# Side-chain swaps in a nanobody against CodY

The target was the global transcriptional regulator CodY from Bacillales.

Target sequence: MILARLEEQFHDDDLILGEYGATVVGMEILREKAEEIEDEARSKAVVQMAISSLSYSELEAIEHIFEELNGKEGLLVASKIADRVGITRSVIVNALRKLESAGVIESRSLGMKGTYIKVLNDKFLFELEKLKNN

Starting nanobody, numbered sequentially along its chain: QVQLQESGGGLVQAGGSLRLSCAASGSISNIALSTWYRQAPGKQREWVATMLSNGAIYYASSVEGRFTLSRDNAKNTVYLQMNSLKPEDTAVYYCNLWRRGVDYWGQGTQVTVSS

Backbone model:
Amino acid sequence: MILARLEEQFHDDDLILGEYGATVVGMEILREKAEEIEDEARSKAVVQMAISSLSYSELEAIEHIFEELNGKEGLLVASKIADRVGITRSVIVNALRKLESAGVIESRSLGMKGTYIKVLNDKFLFELEKLKNN
Amino acid sequence: QVQLQESGGGLVQAGGSLRLSCAASGSISNIALSTWYRQAPGKQREWVATMLSNGAIYYASSVEGRFTLSRDNAKNTVYLQMNSLKPEDTAVYYCNLWRRGVDYWGQGTQVTVSS
Repeated sequence: MILARLEEQFHDDDLILGEYGATVVGMEILREKAEEIEDEARSKAVVQMAISSLSYSELEAIEHIFEELNGKEGLLVASKIADRVGITRSVIVNALRKLESAGVIESRSLGMKGTYIKVLNDKFLFELEKLKNN
Repeated sequence: QVQLQESGGGLVQAGGSLRLSCAASGSISNIALSTWYRQAPGKQREWVATMLSNGAIYYASSVEGRFTLSRDNAKNTVYLQMNSLKPEDTAVYYCNLWRRGVDYWGQGTQVTVSS
């Protein structure tokens, strides 16, 4: 743009410093965006690898578990889910353990009251929902 | 690291009330589970109540409607308000805080309910 070049040639040192400052801020914003994209890709890859490690029965169990959890955190009774959908308790336990080992969830048994589950990777529920829609 | 001290136990008549406190030596803002257990002599430890980090609270059926769990993060303290106490509530009550596989336990406080 010819007009913009002529304007830059007539600007004082304050304008030149203003353009330099804007450029430095712009480079910092781009660097922060690149870090965010990389972090999101890593989080997504972790979830995809964890889900791919599940057997068909384990994935089915996980879908039912997180449907019933109704959010990122809650208390579930594994035996009631197993009975309702015809999946063994051991399949549920193994599926949860694989997700926990991958850092996707944390869990703890509270005895007869059930199992505490909290989603740690914020890409997990989104990726799980994508599988249900194919 | 984080040390817990229960207090507020004692002897009370059936139908009475007690408030248990579980004071932590450090911040409890990152605790995922805040739980009370109880253990009567010669019996296994029994789960009583748990609060999740999102504020949801769950109670054992034997205490639901009578006990109320609460937490004050500013004071780093978890509470158990026990109303309509029964002789079968007699036990040592333990506070447990849990995060990412790490348990913090208190030493317990005795609650004795006489008829």

Every structure and binding outcome described here was predicted by computation, and none was measured.

## CDR1 and CDR2 around CodY Y116 and E73

Trial 1 made L33F in CDR1, and the design ranked far worse than the start. The leucine had rested against target R108 and Y116, whereas the phenylalanine variant could not be placed reliably. The space there may be too tight for a rigid ring.

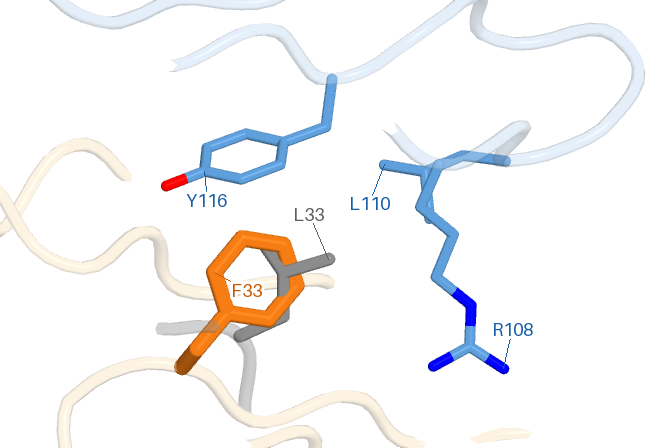
L33F laid onto the earlier pose near target R108, L110 and Y116, with the old side chain gray, the new one orange and target residues blue. Here and below, any dashes link polar atoms that lie close in one sampled model; the text follows the consensus of the predictions, so the two can differ.

In trial 2, L52F in CDR2 increased predicted affinity. Leucine had touched target E73, G74 and Y116; phenylalanine gave up E73 but added L75 and L110. The broader ring probably covered this hydrophobic patch more fully. This design became the parent, the running best on which further swaps were made.

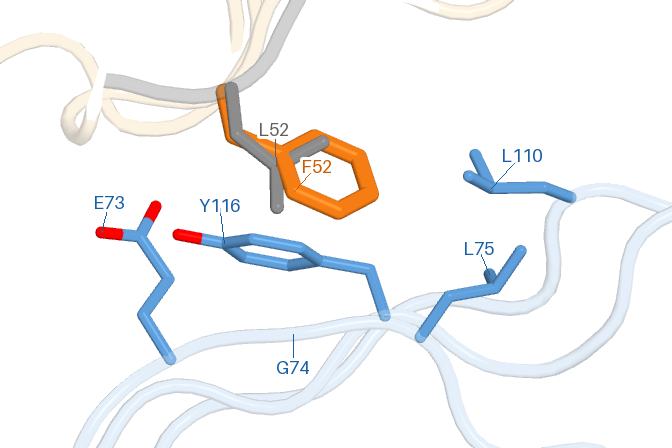
L52F among target E73, G74, L75, L110 and Y116.

Trial 3, F52N, sharply reduced predicted binding. With a small polar amide replacing the ring on target G74, L75, L110 and Y116, no dependable complex emerged, consistent with that patch needing a nonpolar partner.

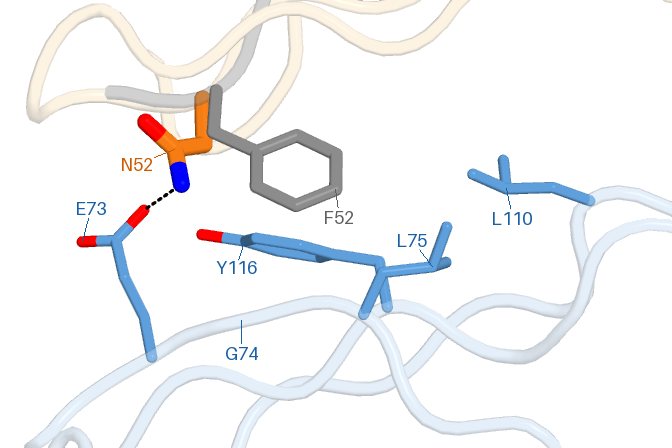
F52N with target E73, G74, L75, L110 and Y116.

The CDR2 swap S53A ranked worse in trial 4. Alanine kept the backbone hydrogen bond to target E73 but lost serine's side-chain bonds to E73 and K118. A hydroxyl can both donate and accept, which likely suits this pair of opposite charges.

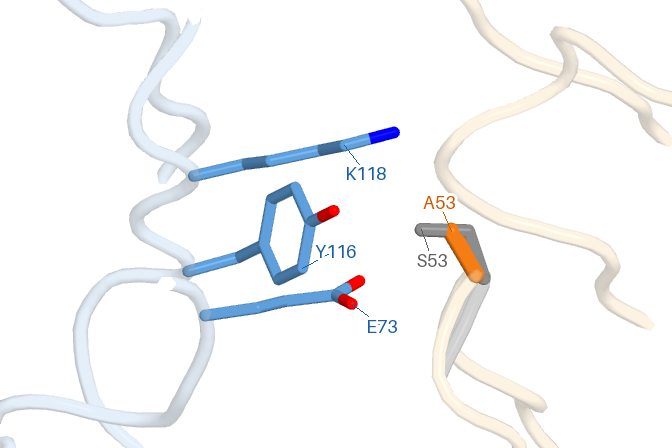
S53A beside target E73, Y116 and K118.

Trial 5 tried N54M in the same loop, and predicted binding was essentially unchanged. Like asparagine, methionine lay against target E73 and made a backbone hydrogen bond to it, so the amide seemed dispensable. Binder F52 picked up a contact with E73 to no evident benefit, and the parent kept N54.

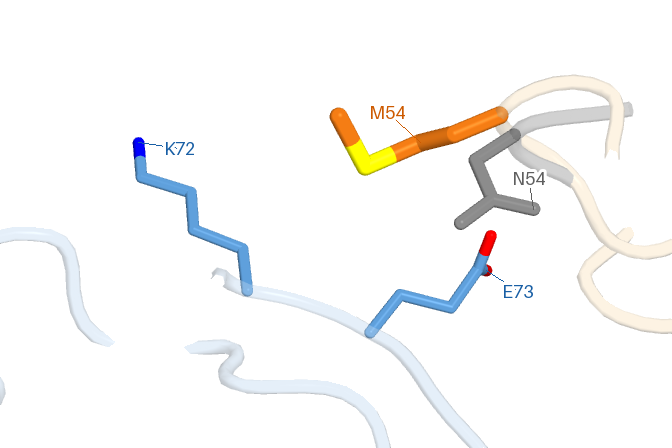
N54M near target K72 and E73.

With A32L in CDR1, trial 6, predicted affinity decreased. Alanine had touched target Y116, and leucine reached K118 too, but binder W98 lost its contact with target S107. The added bulk may have disturbed the neighboring packing.

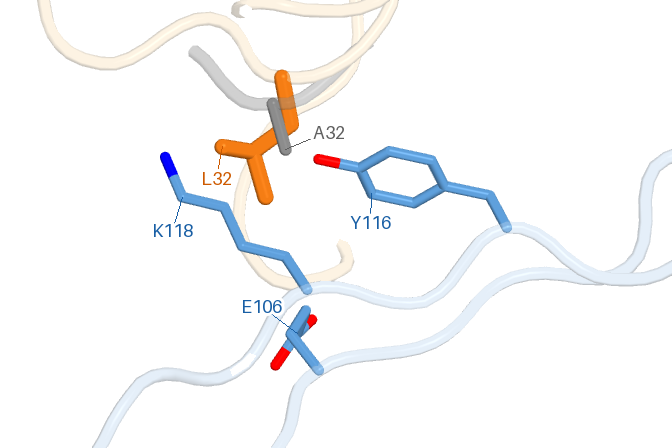
A32L with target E106, Y116 and K118.

Trial 7 combined A32S in CDR1, I57K in CDR2 and G101S in CDR3, and it ranked better. S32 stayed against target Y116 and added a hydrogen bond to E106, while positions 57 and 101 had no persistent target contact before or after. The new bond was a plausible cause, but no variant isolated it. All three swaps entered the parent.

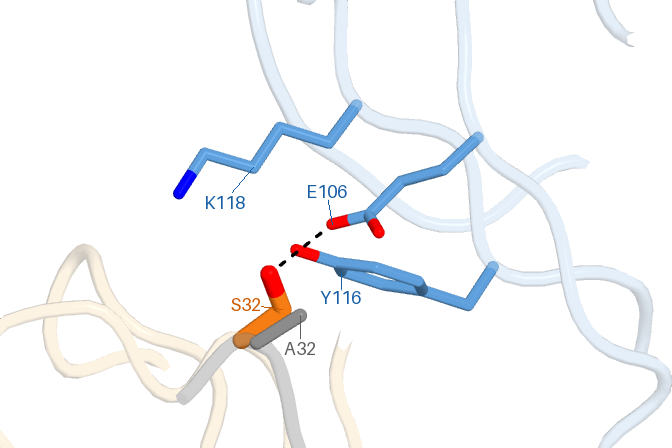
A32S beside target E106, Y116 and K118.

Predicted binding fell steeply with N54T in trial 8. Threonine retained asparagine's packing and backbone bond with target E73 and even added another hydrogen bond to it. The contacts did not explain the loss.

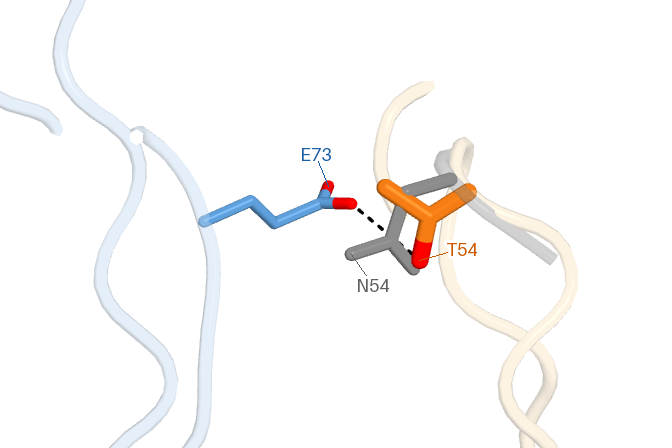
N54T next to target E73.

## CDR3 and the neighboring loops along CodY's strands

Trial 9 introduced R99G in CDR3 and improved predicted binding. Both residues only grazed target E106, but the adjacent binder R100 gained a salt bridge to it, while also coming near the like charge of target K118. Glycine's flexibility may have let the loop present R100 to the carboxylate. The swap was carried forward.

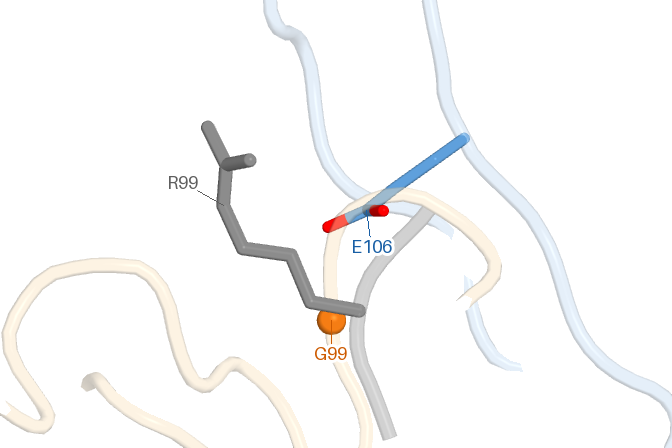
R99G near target E106.

In trial 10, the CDR2 swap N54L ranked about level with the parent and was not kept. Leucine preserved the backbone bond and packing with target E73, and binder F52 gained a contact with that glutamate, just as with methionine.

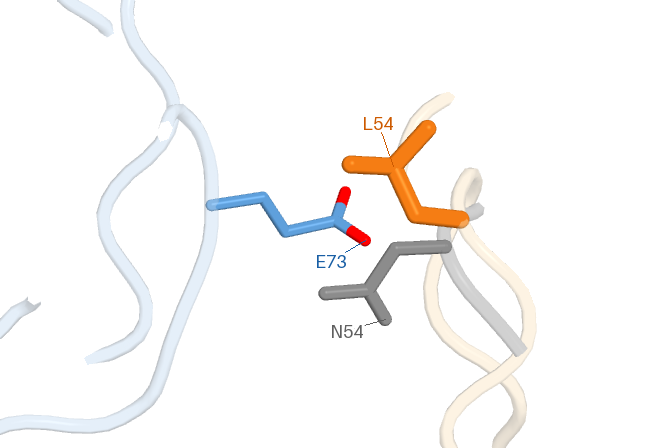
N54L beside target E73.

Trial 11 joined S32F in CDR1, Y58H in CDR2 and N96G in CDR3, and predicted affinity decreased greatly. In the parent, S32 had bonded to target E106 and touched Y116, Y58 had leaned on target L75, and N96 had brushed target R108. The variant gave no trustworthy pose. Crowding at position 32 was possible, but the swaps' effects could not be separated.

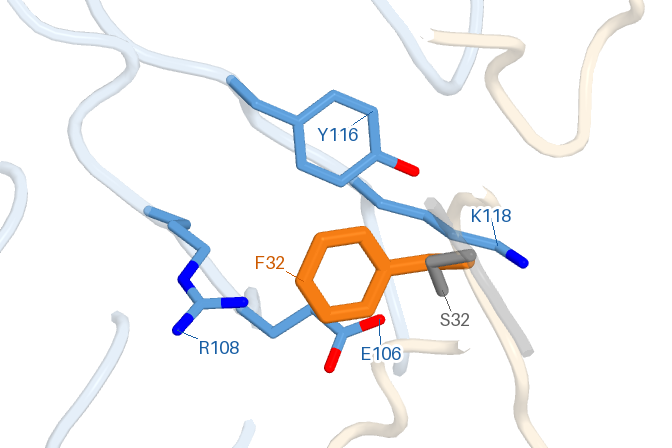
S32F laid onto the earlier pose, with target E106, R108, Y116 and K118.

Y58F, in trial 12, left predicted binding about the same. Tyrosine's contact with target L75 gave way to no steady contact at all, suggesting that this part of CDR2 contributed little. The parent retained Y58.

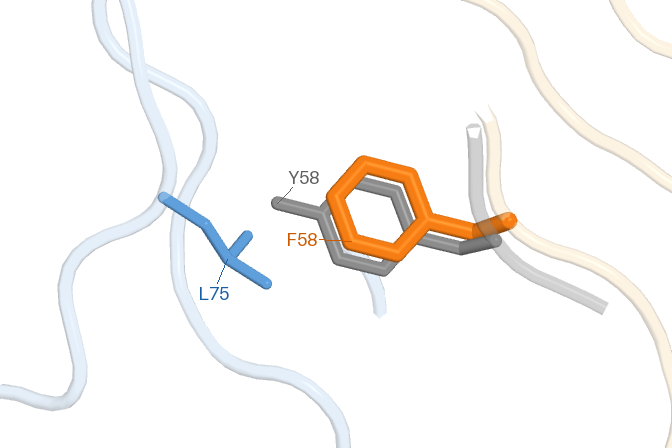
Y58F near target L75.

Trial 13, N54I, ranked worse. The local contacts with target E73 persisted, but binder R100 lost its salt bridge to target E106 and its proximity to K118. Isoleucine and threonine both branch at the beta carbon, unlike asparagine, methionine and leucine, so branching beside the backbone may strain this loop.

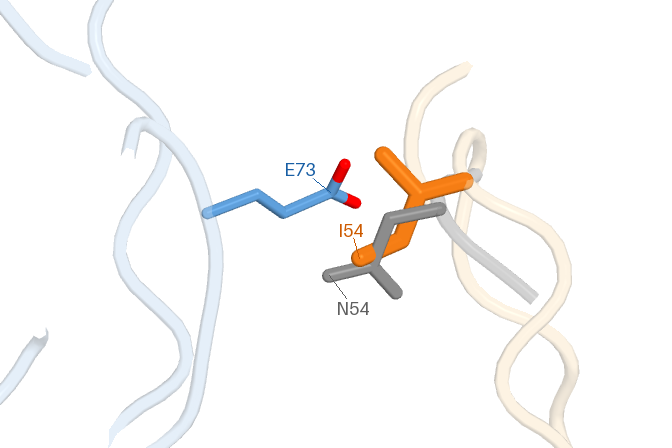
N54I next to target E73.

Together, F52L in CDR2 and N96L and R100K in CDR3 strongly reduced predicted binding in trial 14. F52 had covered the hydrophobic patch, N96 had skimmed target R108, and R100 had engaged target E106 and L120. No reliable arrangement was found for the variant. Leucine at 52 had ranked below phenylalanine before, yet had supported a pose, so that reversal alone may not explain the drop.

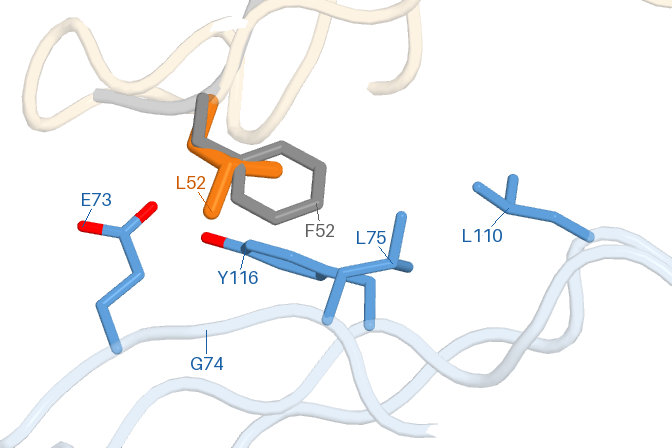
F52L among target E73, G74, L75, L110 and Y116.

## The binder residues facing CodY E106

Trial 15 made the single CDR1 swap S32Y, which ranked far worse. Serine had fitted against target E106 and Y116, whereas tyrosine left the complex without a credible pose. An aromatic ring was probably too large for the site.

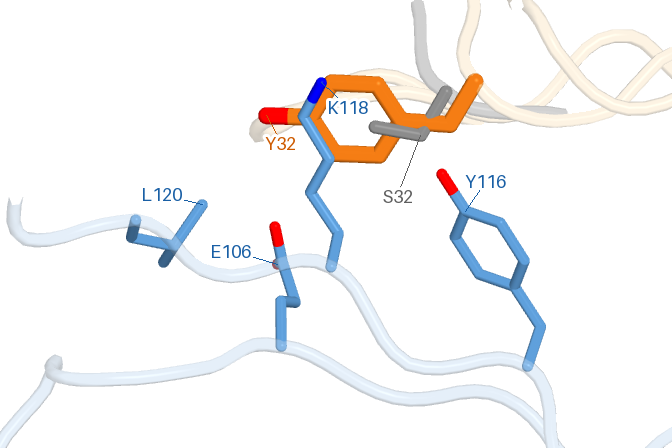
S32Y with target E106, Y116, K118 and L120.

The CDR3 swap of trial 16, R100F, decreased predicted affinity. Phenylalanine kept the backbone bond to target E106 and the packing against L120, but could not form the salt bridge. That attraction apparently outweighed any repulsion between the arginine and target K118.

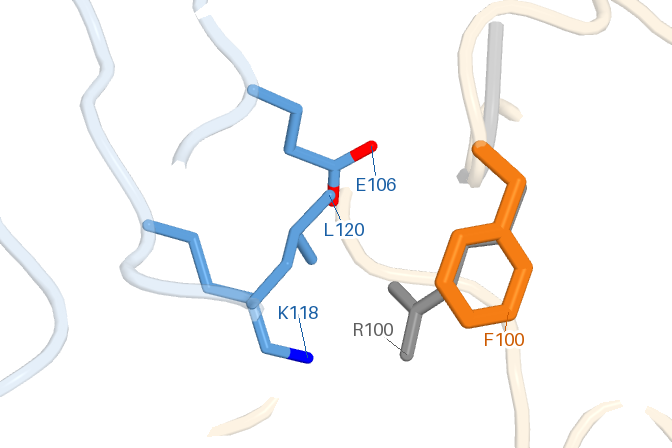
R100F beside target E106, K118 and L120.

In trial 17, S32N greatly reduced predicted binding. Asparagine kept serine's contacts with target E106 and Y116 and added a hydrogen bond to K118. However, binder W98 lost target S107, and binder R100 lost both its salt bridge to E106 and its nearness to K118. As with leucine, a larger residue here seemed to gain a local contact at CDR3's expense.

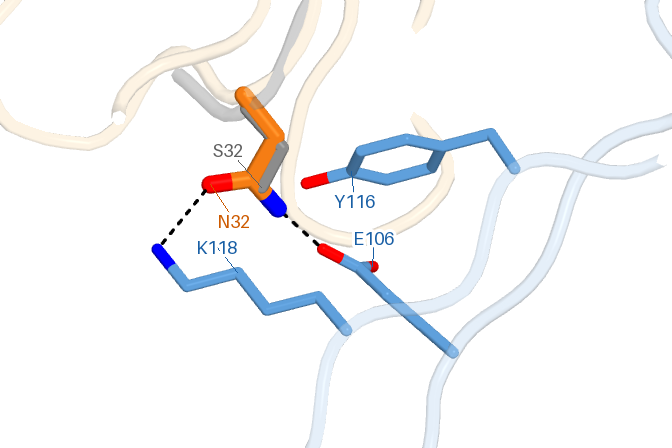
S32N with target E106, Y116 and K118.

## The whole interface

The best design came from trial 9 and carried A32S, L52F, I57K, R99G and G101S. It ranked far better than the start, and its interface was predicted with confidence.

Final sequence: QVQLQESGGGLVQAGGSLRLSCAASGSISNISLSTWYRQAPGKQREWVATMFSNGAKYYASSVEGRFTLSRDNAKNTVYLQMNSLKPEDTAVYYCNLWGRSVDYWGQGTQVTVSS

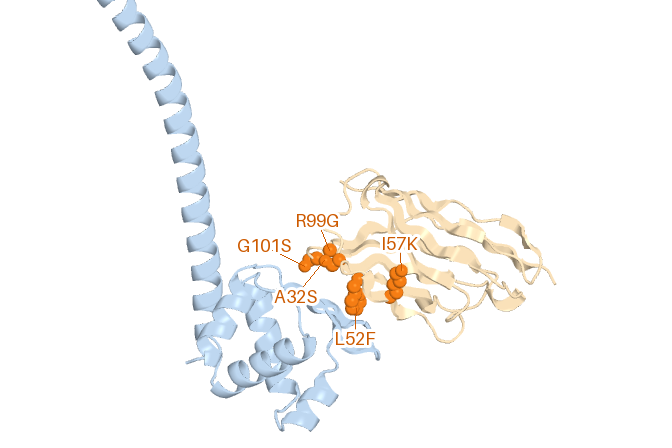
The final complex, with CodY pale blue, the nanobody pale orange and the side chains that differ from the start as orange spheres.

The predictions favored a nonpolar core around CodY Y116: phenylalanine at binder position 52, reaching target L75 and L110, and leucine at 33. Binder W98 lay along target E106 to R108 and against Y116, W47 touched target K113, and D103 formed a salt bridge with target R108, although these three binder residues were never varied.

Around that core, the models preferred serine at 53 to link target E73 and K118, arginine at 100 to pair with target E106, and glycine at 99. Position 32 did best with a small residue, serine having arrived alongside two other swaps. Position 54 accepted asparagine, methionine or leucine, and 58 accepted tyrosine or phenylalanine.

The changes expected to hurt were residues larger than serine at 32, phenylalanine at 33, a small polar residue at 52, loss of the hydroxyl at 53, beta branching at 54 and loss of the positive charge at 100. An added hydrogen bond did not by itself ensure better predicted binding.